# Side-chain swaps in a minibinder against a DUF3263 protein

The target is a DUF3263 domain-containing protein from Actinomycetes, and the sequence shown may be one domain of it. The site spans several helices and a loop and is rich in arginine.

Target sequence: MSSASRDQLSEQERAILRLEEQRFRYSGAKDRAIRDRTGLTPTAYYQVLNALLDRQASMAYRPLLVQRLRAMRGTRRRAVRPSPSLQPSPSQEN

Starting minibinder, 80 residues: GKSEEEIGKEILKFFDKNYEFIKEELKKAKNPEKTFEKLFEKMAVEFFRENGLDIEDDDFAEMAFMSMGDNVYDLVLEDQ

Every verdict on binding comes from a prediction of the interface, so structures and outcomes alike are computed, not measured. Each trial makes swaps in the running best binder, initially the starting design, and they carry forward only where stated.

## Trial 1

Q: Binder A44 rests on target R76, and binder F60 on target T43 and Y46. What do A44I and F60V do?

A: Predicted affinity decreases. The variant cannot be placed reliably, so a lost aromatic contact and crowding at position 44 are only possible explanations.

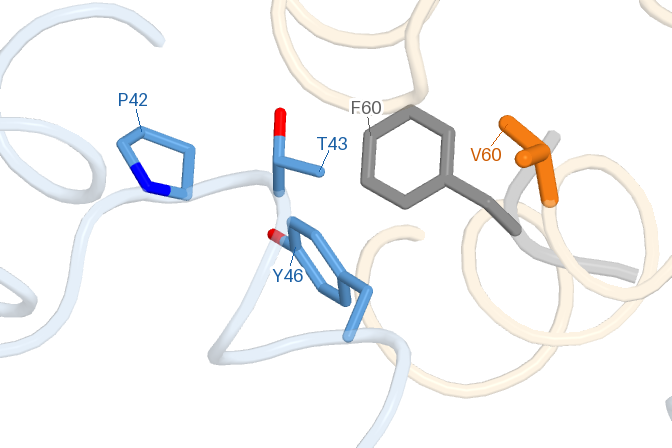
F60V laid onto the earlier design's pose near target P42, T43 and Y46, with the old side chain gray, the new one orange and target residues blue. Here and below, any dashes link polar atoms that lie close in one sampled model; only those that persist from model to model count as bonds in the text.

## Trial 2

Q: How do E62R and M63V fare, where binder E62 meets target R73 and R76 and binder M63 meets target L49, N50 and L53?

A: The pair scores below the running best, with no dependable pose. Arginine may repel the target's arginines, or valine may be too short.

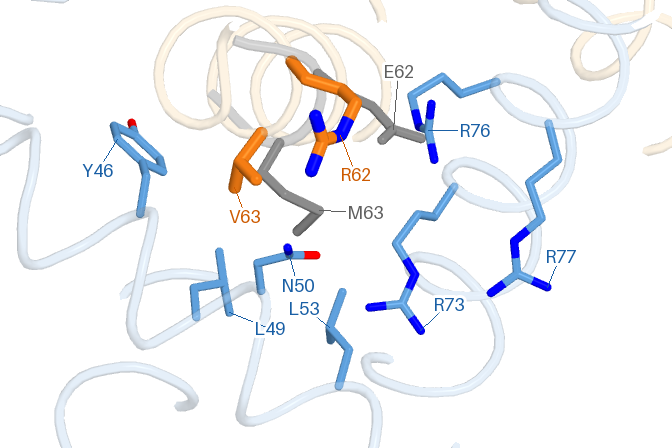
M63V and E62R near target L49, N50, L53, R73 and R76.

## Trial 3

Q: Binder loop residue I55 lies against target R76 and V80. What if I55E accompanies M63Y, beside target L49, N50 and L53?

A: Predicted affinity is far lower. No trustworthy pose emerges, so contacts cannot explain the loss.

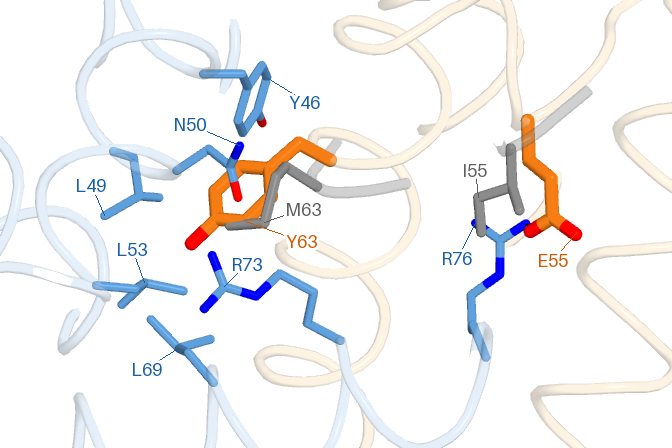
M63Y and I55E near target L49, N50, L53 and R76.

## Trial 4

Q: Binder E56 forms a salt bridge with target R81, while binder D70 forms one with target R68 and touches M72. What follows from E56D and D70N?

A: Predicted affinity increases greatly, and both swaps enter the running best. Binder D56 has no lasting contact, but N70 hydrogen-bonds to target R68 and the E20 backbone and nestles against L69 and M72. A neutral amide, able to donate hydrogen bonds, plausibly suits this partly nonpolar spot, though neither swap is tested alone.

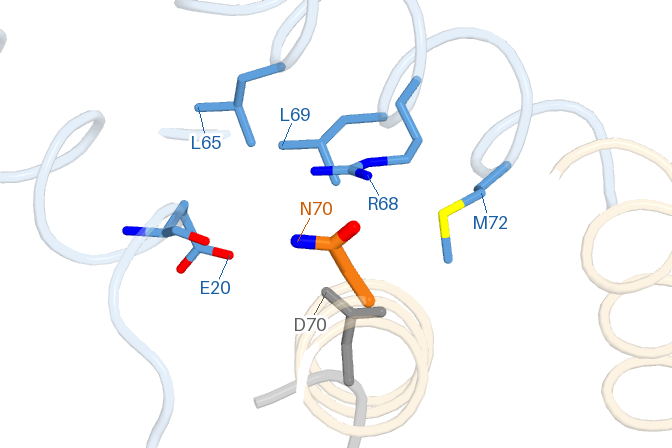
D70N among target E20, R68, L69 and M72.

## Trial 5

Q: Binder A64 sits against target Y46. What does A64V change?

A: Predicted affinity stays about level. Valine touches the same ring, and its extra bulk apparently adds little.

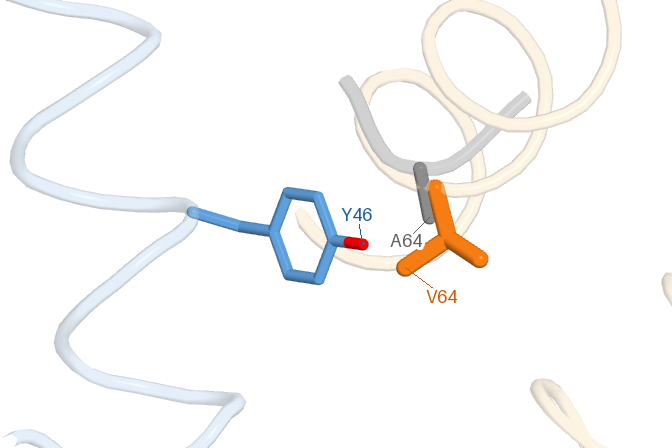
A64V beside target Y46.

## Trial 6

Q: Binder G8 has no steady partner, and M63 now touches target Y46, L49 and N50. How do G8K and M63Y perform?

A: They are predicted to impair binding severely. Binder K8 forms a salt bridge with target D31, while the tyrosine trades target L49 for R73 and hydrogen-bonds to N50 and R77. These favorable-looking contacts do not explain the drop.

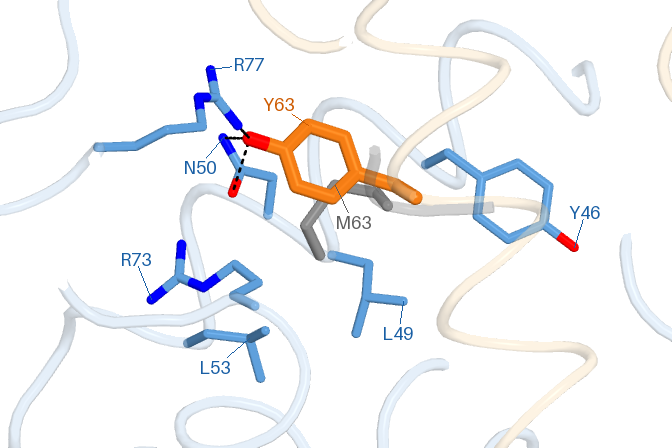
M63Y among target Y46, N50, R73 and R77.

## Trial 7

Q: What comes of E4V and E33A, given that binder E4 hydrogen-bonds to target T43 and binder E33 grazes target R68?

A: The variant scores about even with the running best. Valine only brushes target T43 and alanine has no stable contact, suggesting that both glutamates contribute little here.

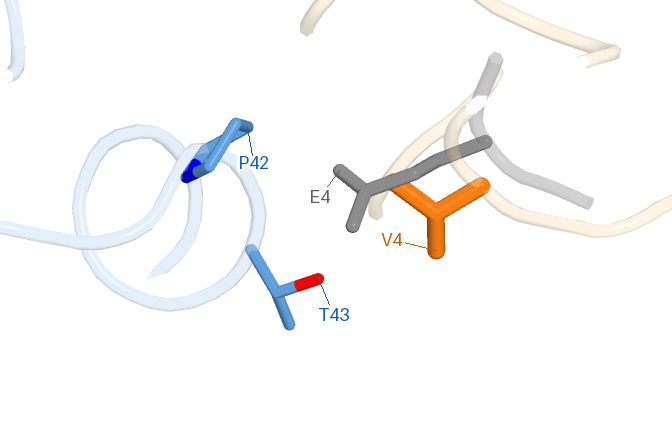
E4V near target P42 and T43.

## Trial 8

Q: Binder N71 leans on target F24 and hydrogen-bonds to its backbone. What is the effect of N71Q?

A: It is predicted to diminish binding. Glutamine keeps the hydrogen bond but leans on target R23, and binder N70, D74 and L75 each lose contact with part of the site. The longer side chain may unsettle its neighbors.

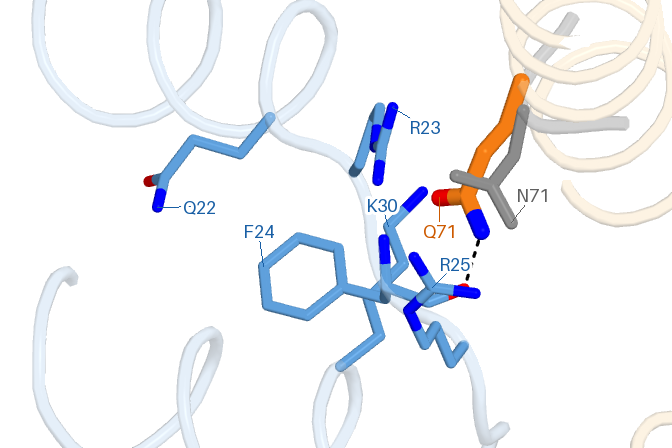
N71Q beside target R23, F24 and R25.

## Trial 9

Q: Binder F48 has no consistent target contact, whereas E78 forms salt bridges with target R23 and R25. What happens with F48A and E78R?

A: Predicted affinity is lower. The new arginine sits near target R23, and binder D79 loses its bridge to target R25. Repulsion is a likely cause, although removing the F48 ring could also affect the binder's fold.

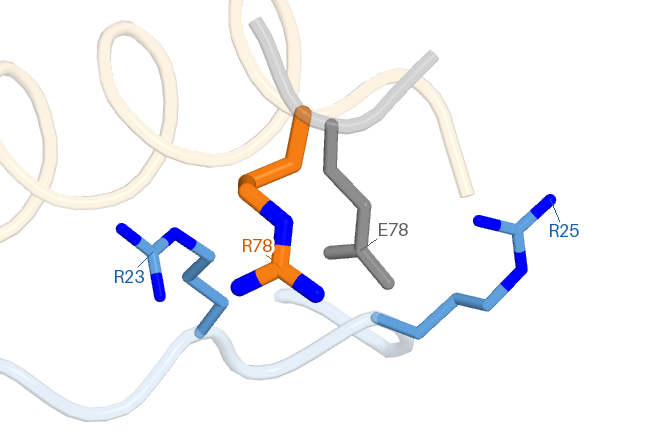
E78R near target R23 and R25.

## Trial 10

Q: What about G8R, at a position with no steady contact, together with M63Y, where methionine meets target Y46, L49 and N50?

A: This variant scores far below the running best. Arginine pairs with target D31, tyrosine again hydrogen-bonds to target N50 and R77, and the binder shifts. M63Y has now accompanied large losses with three different partners, which casts suspicion on it without isolating it.

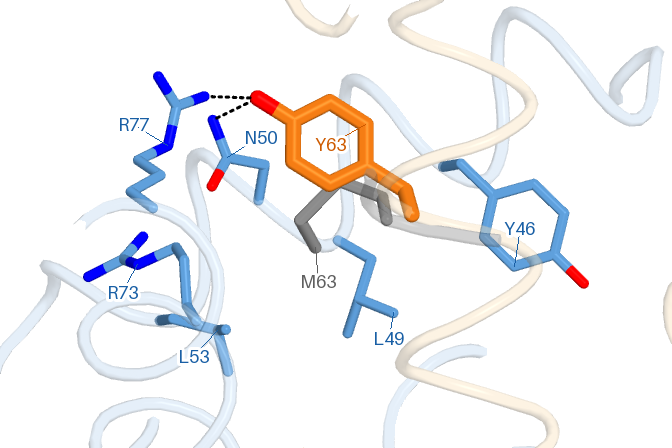
M63Y with target Y46, L49, N50 and R77.

## Trial 11

Q: Binder L12, in the first helix, touches target S27. How does L12D compare?

A: Predicted affinity is higher, and L12D joins the running best. Aspartate lies against target Y26 and hydrogen-bonds to both the side chain and backbone of S27. The pose shifts, bringing binder G8 to target S27 and binder E4 to target R35, though bridges to target R25 are lost. The serine probably prefers a hydrogen-bond acceptor to a hydrocarbon.

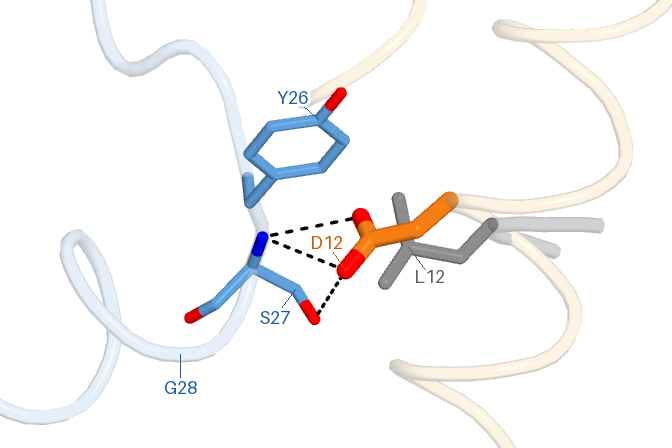
L12D beside target Y26, S27 and G28.

## Trial 12

Q: Binder E62 now forms salt bridges with target R76 and R77, and binder M68 covers target Y26 and S27. What do E62Q and M68S bring?

A: Predicted affinity decreases sharply. Glutamine hydrogen-bonds to target R76 in place of the bridges, serine has no lasting contact, and the binder moves. Lost methionine packing may be responsible, but the two effects cannot be separated.

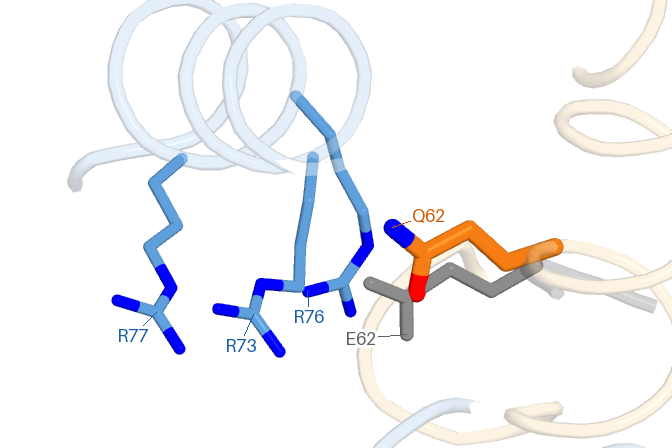
E62Q near target R73, R76 and R77.

## Trial 13

Q: Binder V45 skims target V80, and binder F48 now rests on target R76. Where do V45A and F48R leave the design?

A: Predicted binding is essentially unchanged. Alanine loses touch and arginine lies near the like-charged target R76, perhaps tolerated because solvent screens the charges.

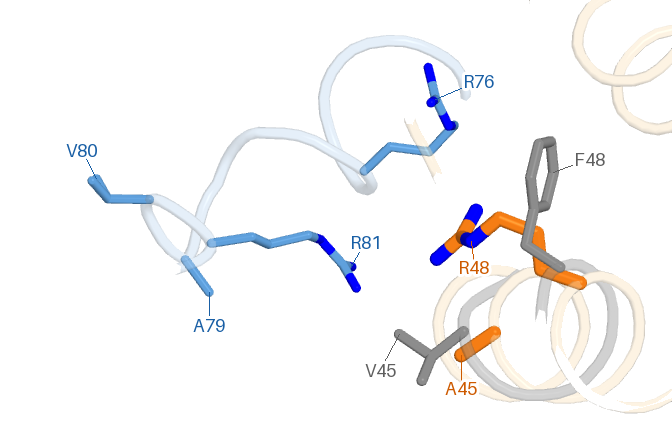
F48R and V45A near target R76, A79 and V80.

## Trial 14

Q: Binder E78 lies along target R23 and forms a salt bridge with it. What does E78Y do?

A: It scores about the same as the running best. Tyrosine still lies along the arginine, and that packing may make up for the missing bridge.

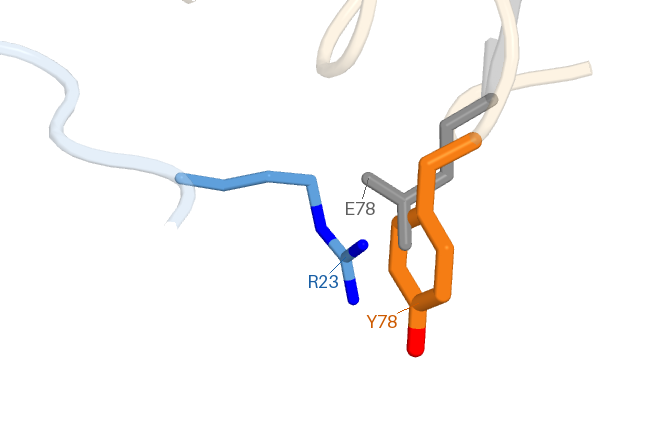
E78Y beside target R23.

## Trial 15

Q: The backbone of binder G8 hydrogen-bonds to target S27, and binder M63 contacts target Y46, L49 and N50. How do G8E and M63F fare?

A: Predicted affinity hardly moves. Glutamate touches target S27 but approaches the like-charged D31, while phenylalanine meets target Y46, N50 and R73. A ring seems acceptable at position 63, hinting that tyrosine's hydroxyl is the liability, though opposing effects could cancel here.

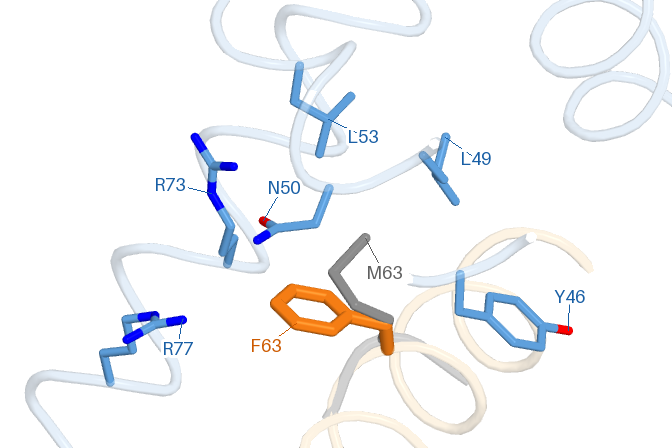
M63F among target Y46, N50 and R73.

## Trial 16

Q: Binder E4 bridges to target R35, touches P42 and hydrogen-bonds to T43, while binder F48 meets target R76. What results from E4T and F48Q?

A: There is little change in predicted binding. Threonine only grazes target T43 and glutamine target R76, so the original contacts appear dispensable.

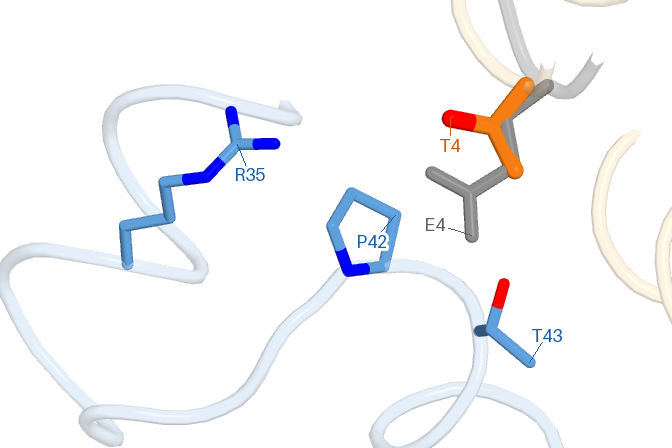
E4T near target R35, P42 and T43.

## Trial 17

Q: Binder E62 pairs with target R76 and R77, and binder M63 sits against target Y46, L49 and N50. What happens with E62F and M63F?

A: The pair is predicted to boost binding and becomes part of the running best. Binder F62 lies against target R73 and R76, and binder F63 against target Y46, N50 and R73. Binder E37 and E41 also gain bridges to target R78. Rings can pack well along arginine side chains, which may explain the gain, but E62F is not tested alone.

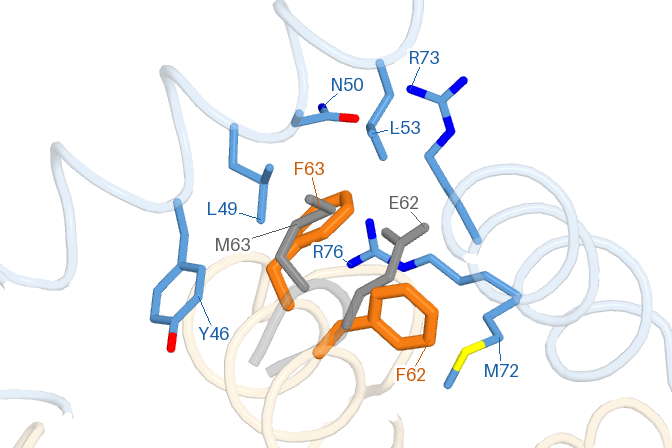
M63F and E62F among target Y46, N50, R73 and R76.

## Trial 18

Q: Binder F36, in the second helix, presses on target M72. How does F36Y compare?

A: Predicted affinity holds about steady. Tyrosine makes only light contact with the methionine, and its hydroxyl seems to offer no advantage.

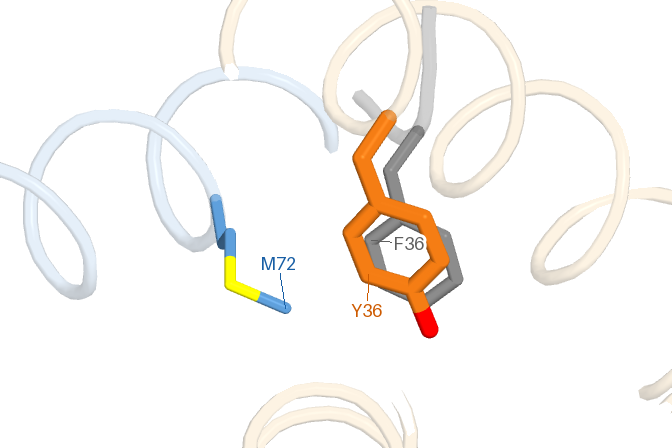
F36Y beside target M72.

## Trial 19

Q: Binder F63 meets target Y46, N50 and R73, while binder S67 touches target Y46 and hydrogen-bonds to E20 and K30. What do F63V and S67E do?

A: They are predicted to diminish binding greatly. Valine no longer reaches target R73. Glutamate bridges to target K30 and hydrogen-bonds to Y46, but presses against the negatively charged target E20. Repulsion and reduced packing may both contribute.

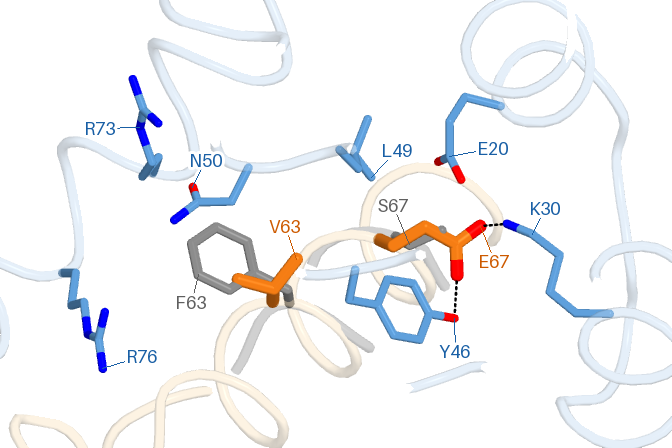
S67E and F63V among target E20, K30, Y46 and N50.

## The overall best design

The best design comes from trial 17 and carries L12D, E56D, E62F, M63F and D70N. Its predicted affinity is far higher than that of the start, and its interface is modelled with confidence.

Final sequence: GKSEEEIGKEIDKFFDKNYEFIKEELKKAKNPEKTFEKLFEKMAVEFFRENGLDIDDDDFAFFAFMSMGNNVYDLVLEDQ

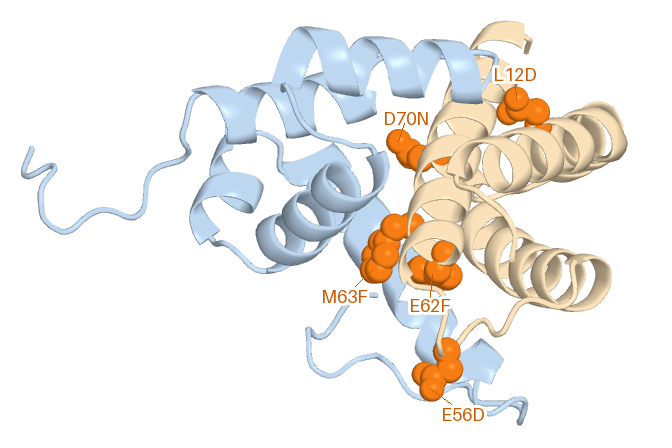
The final complex, with the target pale blue, the binder pale orange and side chains that differ from the start as orange spheres.

## What this target wants from a binder

The binder's third helix carries most of the modelled interface. The predictions favor phenylalanines together at 62 and 63, against target Y46, N50, R73 and R76, and asparagine at 70 (tested only with D56), beside target R68, L69 and M72. They also favor keeping asparagine at 71 and, on the evidence of paired swaps, a small polar serine at 67 and large nonpolar side chains at 60 and 68. In the first helix, they favor aspartate at 12 as a hydrogen-bond partner for target S27.

Binder positions 4, 33, 36, 45 and 64 tolerate the swaps tried, while 48 accepts arginine or glutamine and 78 accepts tyrosine. The predictions argue against glutamine at 71 and, less certainly because the swaps come in pairs, against tyrosine or valine at 63, glutamate at 67 near target E20, and arginine at 62 or 78 facing the target's own arginines.